# Tuning a nanobody against a bacterial putative methylase

The nanobody covers a mixed surface on this bacterial putative methylase: a largely hydrophobic helix face, strands rich in aromatic side chains, and neighbouring loops, with charged residues scattered among them.

Target sequence: MLPDCEISAVEINKKATQILHSKGFKVYNQSILDFNVDYKRDFVFIKTVLIHINPEELQNVYQKLYDASSQYIMIAEYYNPTPVEVLYRGHSSKLFKRDFAGEMLDKFSNLKLVDYGFTYHRDNYYCNDDLNWFLLEKLDD

Starting nanobody: QLQLVESGGGLVQAGGSMRLSCAASRNIKGLLYGWHRQAPGKQRELVAKIFFPFRNYADSVKGRFTISRDNTKNTVYLQMNSLKVEDTAVYYCAAFDFASMKDYWGQGTQVTVSS

Predicted starting complex, target first:
């Protein structure tokens, strides 16, 4: 049987939150830095949030993602094999591209990469931002 | 734009079996695929969904219906066994894309179960 899927997503705009709710996911429209993990979900999903987090805070955020999931974590972010900073919205904001999923795998020895993929902005059938998604699985102890 | 085309519907006697197919125009991993159905005068309802290793079924079809996916053919299947008259409906294939937050729907295929 498939377990119930529960998504903890932070800083998602209001429309995306409503769409995910209609699919049966529980969504939190708040900063991940302020999120307190009070129970585990079967499936934790984070999309275009980590790229906005000051790298100094990432270890704390990774721990929250890990603690919030009992089975699966899906990360959908702008990827780069090494850490880089990119200007966003002119000169007032930065994006931090890196191997977020790889850093999670390095930090937690009981995580396993299950699958990954790429969405491409020029795809005629599936036109999205250039995102990489990674599905990670928590192994039983 | 992603296109979904259902096939395999038709007339079947109660107790029989039928397999629906949903061909996708591209092989896009990471989509949530589902089968929905709508009987005359009723609201469309989820029948089954598949997302990576997760499969989920409506209580009314558990044990009788099986959803599966063949990524090499870009096709999602619904195997329907032990069909009942109340399974009569138009069956729709759907895909949900987490990146765009959009649904894609097929045109539907009629399944009629006669007693």
């Amino acid at each position: 049987m498939l377990p119930d899927c529960e998504i903890s997503a932070v800083e998602i705009n209001k429309k995306a939150t409503q769409i995910l709710h209609s699919k049966g996911f529980k969504v939190y429209n708040q900063s991940i830095l302020d999120f307190n993990v009070d129970y585990k979900r079967d499936f934790v999903f984070i999309k275009t949030v980590l790229i906005h987090i000051n790298p100094e805070e990432l270890q704390n955020v990774y721990q929250k993602l890990y603690d919030a999931s009992s089975q699966y974590i899906m990360i959908a972010e702008y990827y780069n094999p090494t850490p880089v900073e990119v200007l966003y919205r002119g000169h007032s904001s930065k994006l931090f591209k890196r191997d977020f999923a790889g850093e999670m795998l390095d930090k937690f020895s009981n995580l396993k990469l299950v699958d990954y993929g790429f969405t491409y902005h020029r795809d005629n059938y599936y036109c999205n931002d250039d995102l990489n998604w990674f599905l990670l699985e928590k192994l039983d102890d | 734009q992603l296109q979904l085309v259902e096939s395999g519907g038709g007339l079947v006697q109660a107790g029989g079996s039928m397999r629906l197919s949903c061909a996708a125009s591209r092989n896009i991993k990471g989509l949530l695929y589902g089968w929905h159905r709508q009987a005359p005068g009723k609201q469309r309802e989820l029948v089954a969904k598949i997302f990576f290793p997760f499969r989920n079924y409506a209580d009314s079809v558990k044990g009788r219906f099986t959803i599966s996916r063949d990524n090499t053919k870009n096709t999602v299947y619904l195997q329907m066994n032990s069909l009942k008259v109340e399974d009569t409906a138009v069956y729709y294939c759907a895909a949900f894309d987490f990146a765009s937050m959009k649904d894609y729907w097929g045109q539907g295929t009629q399944v009629t179960v006669s007693s």

Numbering is sequential along each chain and follows no antibody scheme. All structures and shifts in binding described here are computed, and none is measured. Each round alters the reference, meaning the best design so far, and is compared with it.

## CDR3 and its neighbours, from target loop to helix

Round 1 tries p.Ser100Asn in CDR3, where the serine has a backbone hydrogen bond with target Asn128. The change is predicted to be neutral and is not kept. Asn100 rests against target Tyr126 instead, so it may simply trade one modest contact for another.

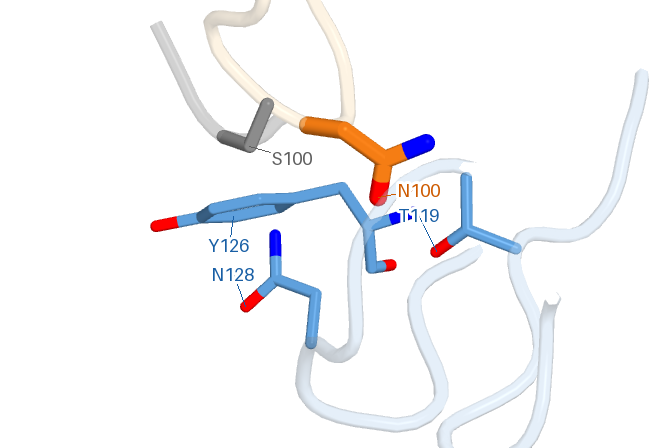
Binder p.Ser100Asn, with the old side chain in gray, the new one in orange, and target Thr119, Tyr126 and Asn128 in blue. Here and below, any dashes link polar atoms that lie close in one sampled model; a bond that most other predictions lack is treated as absent in the text.

Round 2 combines p.Arg55Tyr and p.Ala99Tyr. Arg55 in CDR2 grazes target Leu2, while Ala99 in CDR3 lies against target Asn128. Predicted affinity decreases, and both are dropped. Neither tyrosine can be placed reliably, so the contacts offer no explanation and neither change can be singled out.

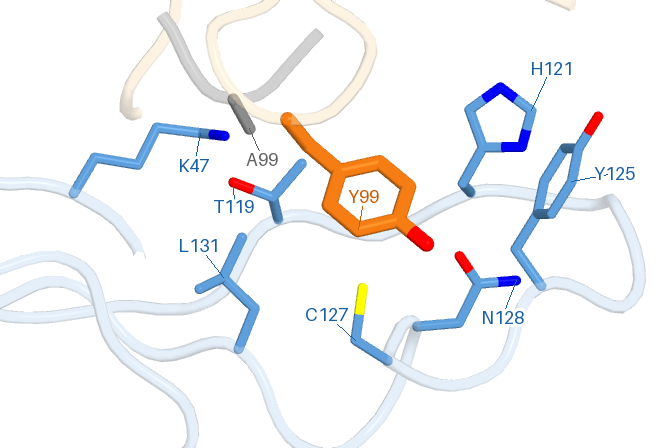
Binder p.Ala99Tyr amid target residues including Lys47, Tyr125 and Asn128.

Round 3 makes p.Met101Tyr, where the methionine lies along Ala16, Ile19 and Leu20 of the target helix. Binding is expected to stay about the same, so Met101 remains. The tyrosine covers the same residues, suggesting that this patch accepts either a flexible chain or a ring.

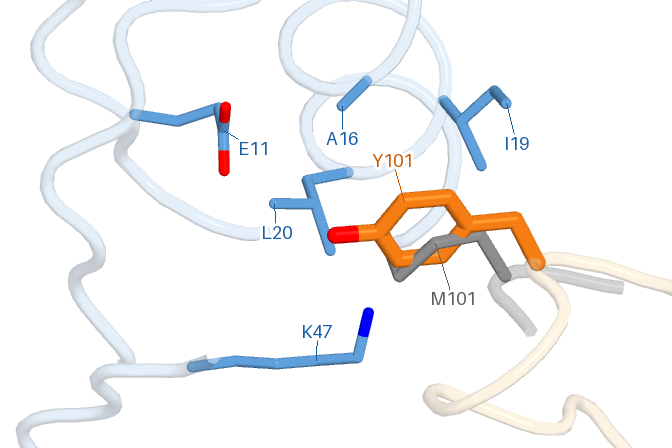
Binder p.Met101Tyr with target Ala16, Ile19 and Leu20.

Round 4 pairs p.Lys29Arg with p.Ala99Leu. Lys29 in CDR1 forms a salt bridge with target Asp115 and touches target Trp133, while Ala99 contacts target Asn128. The variant is expected to be a stronger binder and becomes the reference.

Arg29 keeps the salt bridge and adds a hydrogen bond to the backbone of target Tyr116. Leu99 meets target Trp133 and has a backbone hydrogen bond with target Lys47, and binder Phe54 picks up target Gln71. Arginine's extra hydrogen-bond donors and leucine's larger nonpolar surface could both help, but their shares cannot be separated.

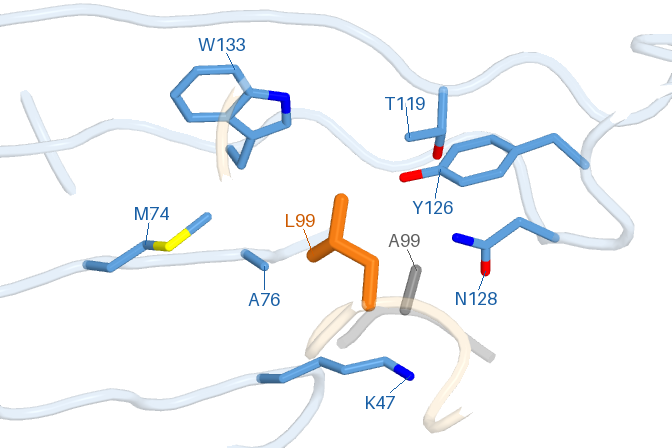
Binder p.Ala99Leu amid target residues including Lys47, Asn128 and Trp133.

Round 5 tests p.Phe96Val in CDR3, whose ring sits against target Ile19, Leu20 and Lys23. The change is predicted to be deleterious, and Phe96 stays. The valine's placement is uncertain, though it is plausibly too short to cover the helix as the ring does.

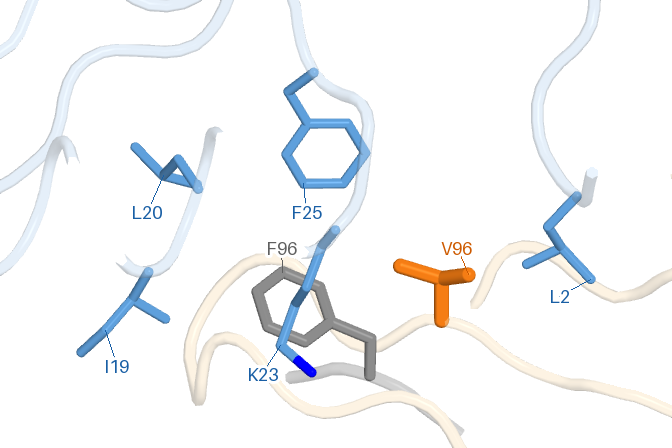
Binder p.Phe96Val with target Ile19, Leu20, Lys23 and Phe25.

Round 6 alters both of these helix-facing residues, through p.Phe96Trp and p.Met101Val. Between them, the originals cover target Ala16, Ile19, Leu20 and Lys23. Predicted affinity decreases sharply, and the pair is discarded. Neither new side chain has a dependable modelled position. Phenylalanine may fit position 96 better than smaller or larger residues, but shortening residue 101 could also account for much of the loss.

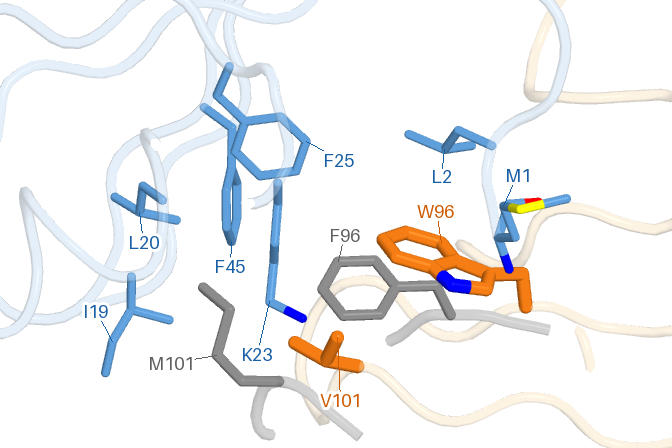
Binder p.Phe96Trp and p.Met101Val with target Ile19, Leu20, Lys23 and Phe45.

## CDR2, the target strands and nearby positions

Round 7 introduces p.Phe51Leu and p.Phe52Leu in CDR2, where the rings contact target Phe43 and Leu135, respectively. The pair is predicted to be neutral, so the reference stands. Leu51 reaches target Ile7 and Phe43, Leu52 meets target Phe43, Tyr72 and Leu135, and binder Phe98 also gains target Phe43. Hydrophobic coverage seems to matter more here than aromaticity itself.

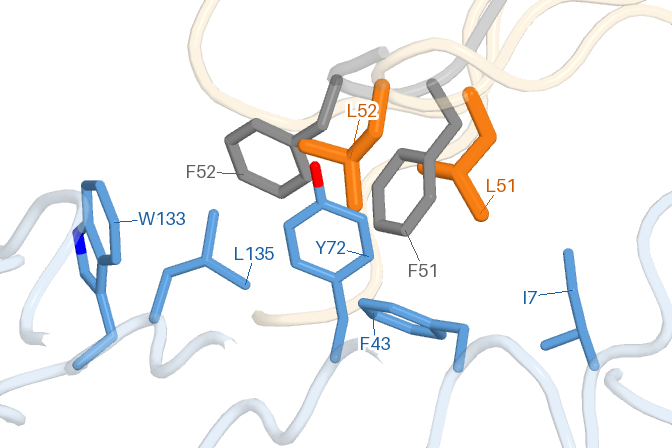
Binder p.Phe51Leu and p.Phe52Leu with target Ile7, Phe43, Tyr72 and Leu135.

Round 8 combines p.Ala58Leu and p.Ser100Asp. Ala58 in CDR2 has no consistent target contact, and Ser100 now only brushes target Lys47, Cys127 and Asn128. This variant is expected to be a weaker binder and is set aside. Leu58 still finds no partner, while Asp100 lies against target Tyr126. Partly burying a charge could be costly, although an indirect effect of Leu58 cannot be excluded.

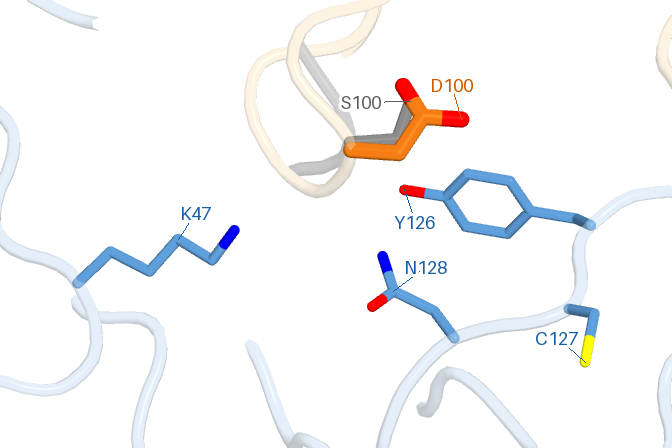
Binder p.Ser100Asp with target Lys47, Tyr126, Cys127 and Asn128.

Round 9 makes p.Phe54Ile in CDR2, replacing a ring that touches target Cys5, Asp42, Gln71 and Tyr72. Predicted affinity increases, and Ile54 joins the reference. It retains only target Tyr72, but binder Phe52, Phe96 and Phe98 gain contacts with target Trp133, Phe25 and Phe43, respectively. The smaller side chain may let the rest of the interface settle more closely.

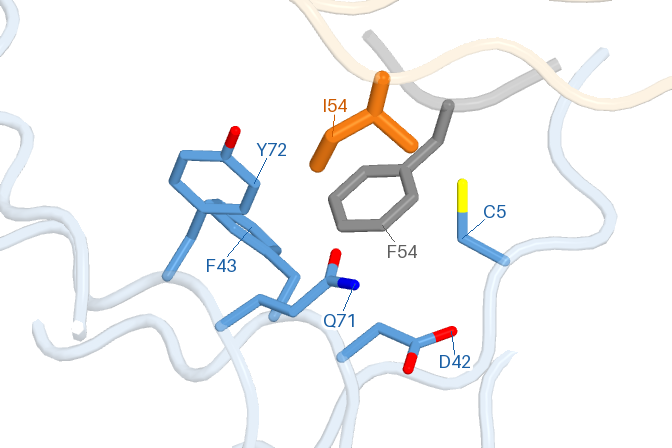
Binder p.Phe54Ile with target Cys5, Asp42, Gln71 and Tyr72.

Round 10 brings p.Gly30Asn and p.Phe52Tyr. Gly30 in CDR1 makes no lasting contact, whereas Phe52 lies against target Asp115, Trp133 and Leu135. Together they are predicted to be beneficial, and both are carried forward.

Asn30 now meets target Trp133, and Tyr52 hydrogen-bonds to target Asp115 while staying against target Leu135. Binder Arg29 and Leu99 lose contacts with target Trp133 and Tyr126, respectively. A hydroxyl plausibly suits a ring already beside a carboxylate, but the gain belongs to the pair.

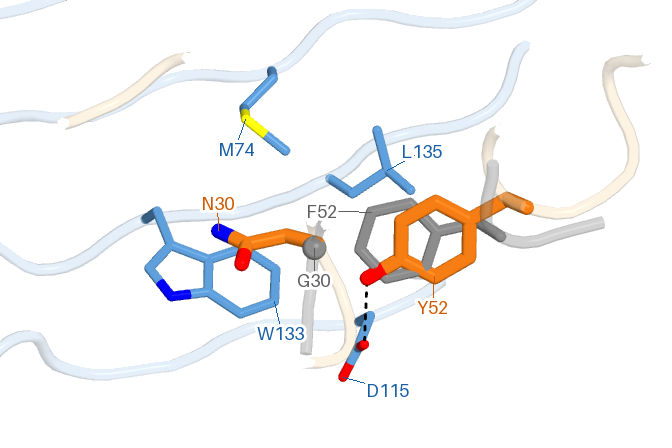
Binder p.Gly30Asn and p.Phe52Tyr with target Met74, Asp115, Trp133 and Leu135.

Round 11 tests p.Pro53Lys, where the CDR2 proline rests on target Tyr72. The result is expected to be a stronger binder and becomes the reference. Lys53 keeps that contact, adds a backbone hydrogen bond with the same tyrosine, and forms a salt bridge with target Glu137. Binder Phe51, Tyr52 and Ile54 also gain target Leu135, Tyr72 and Asp42, respectively. The complementary charge probably helps, as may releasing the backbone from proline's ring.

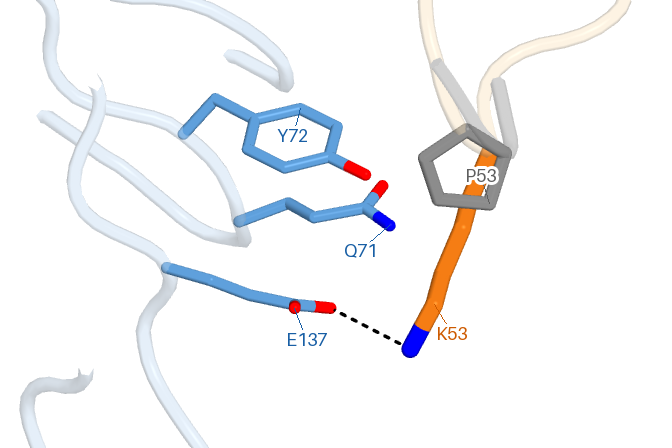
Binder p.Pro53Lys with target Gln71, Tyr72 and Glu137.

## Polar positions in CDR2 and CDR3

Round 12 pairs p.Asn56Tyr with p.Ser100Asn. Asn56 in CDR2 skims target Cys5, and Ser100 by now has no regular partner. Predicted affinity is essentially unchanged, and neither is kept. Tyr56 sits more fully against target Cys5, while Asn100 only grazes target Lys47 and Tyr125. These contacts may be too peripheral to matter.

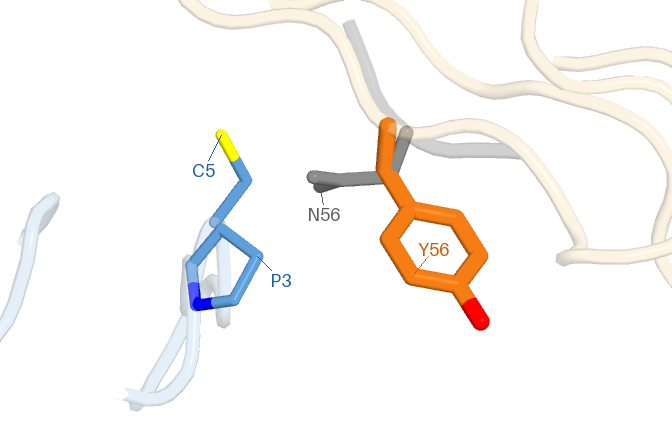
Binder p.Asn56Tyr with target Pro3 and Cys5.

Round 13 applies p.Ser100Asn alone to the same unengaged serine. It is again predicted to be neutral, leaving the reference as it is. Asn100 makes only glancing contact with target Tyr125, and binder Leu32 picks up target Ile7. The amide apparently finds no useful hydrogen-bond partner.

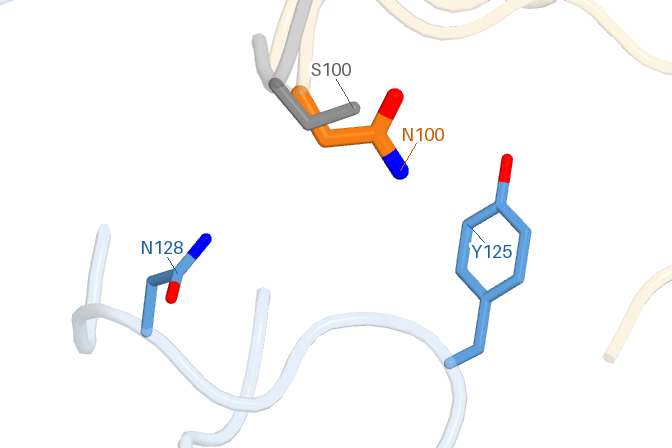
Binder p.Ser100Asn with target Tyr125 and Asn128.

Round 14 combines p.Ser100Asn with p.Asp103Glu. Ser100 lacks a stable contact, while Asp103 in CDR3 forms a salt bridge with target Lys23. The variant is expected to bind about as well as the reference and is not adopted. Glu103 preserves the bridge and lies along the lysine, Asn100 brushes target Lys47, Tyr125 and Asn128, and binder Arg26 gains target Tyr125. Both changes conserve polarity and charge, which may explain the indifference.

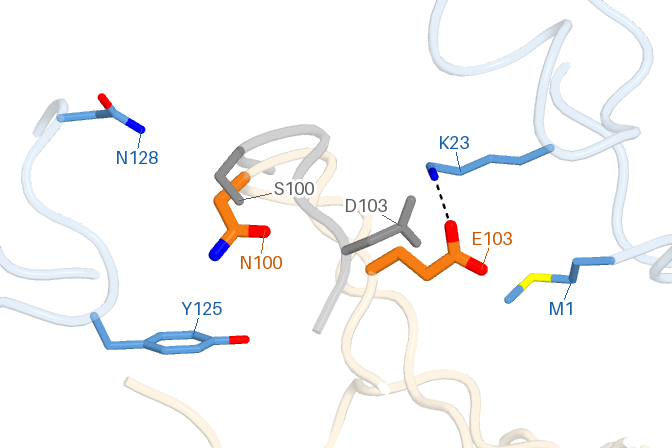
Binder p.Ser100Asn and p.Asp103Glu with target Lys23, Tyr125 and Asn128.

Round 15 isolates p.Asp103Glu at that salt bridge to target Lys23. Predicted affinity holds level, so Asp103 stays. Glutamate again keeps the bridge and adds contact with the lysine, suggesting that either acid can serve.

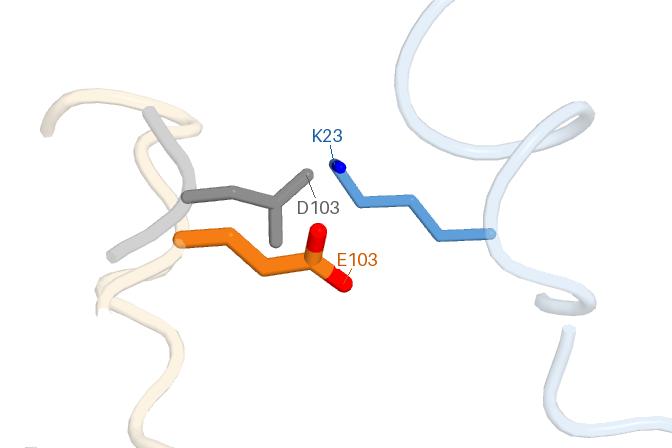
Binder p.Asp103Glu with target Lys23.

## The interface as a whole

The best design is the reference from round 11, carrying p.Lys29Arg, p.Gly30Asn, p.Phe52Tyr, p.Pro53Lys, p.Phe54Ile and p.Ala99Leu. It is expected to be a much stronger binder than the starting nanobody, and its interface is modelled with confidence.

Final nanobody: QLQLVESGGGLVQAGGSMRLSCAASRNIRNLLYGWHRQAPGKQRELVAKIFYKIRNYADSVKGRFTISRDNTKNTVYLQMNSLKVEDTAVYYCAAFDFLSMKDYWGQGTQVTVSS

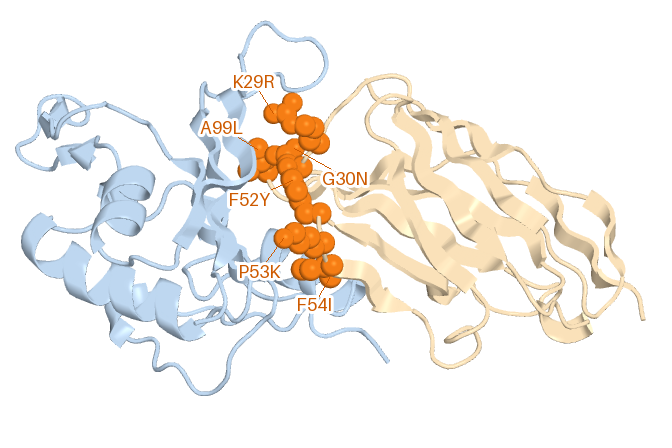
The final complex, with the target in pale blue, the binder in pale orange, and side chains that differ from the start as orange spheres.

The predictions favor a hydrophobic centre supported by well-matched polar contacts. Binder Phe96 and Met101 cover the target helix, with tyrosine also tolerated at 101. Binder Phe51, Phe98 and Leu99 cover the nonpolar patch around target Phe43, Phe45 and Trp133, and isoleucine is preferred to phenylalanine at binder position 54.

Around that centre, they favor binder Arg29 and Tyr52 at target Asp115, binder Asn30 at target Trp133, and binder Lys53 at target Glu137. Either acid at binder position 103 pairs with target Lys23. Among the retained changes, only those at 53 and 54 are tested alone, so the others are supported as pairs.

The predictions argue against valine at binder position 96 and, most strongly, against Trp96 with Val101. They also disfavor Tyr55 with Tyr99 and Leu58 with Asp100, and give no reason to replace Ser100 with asparagine.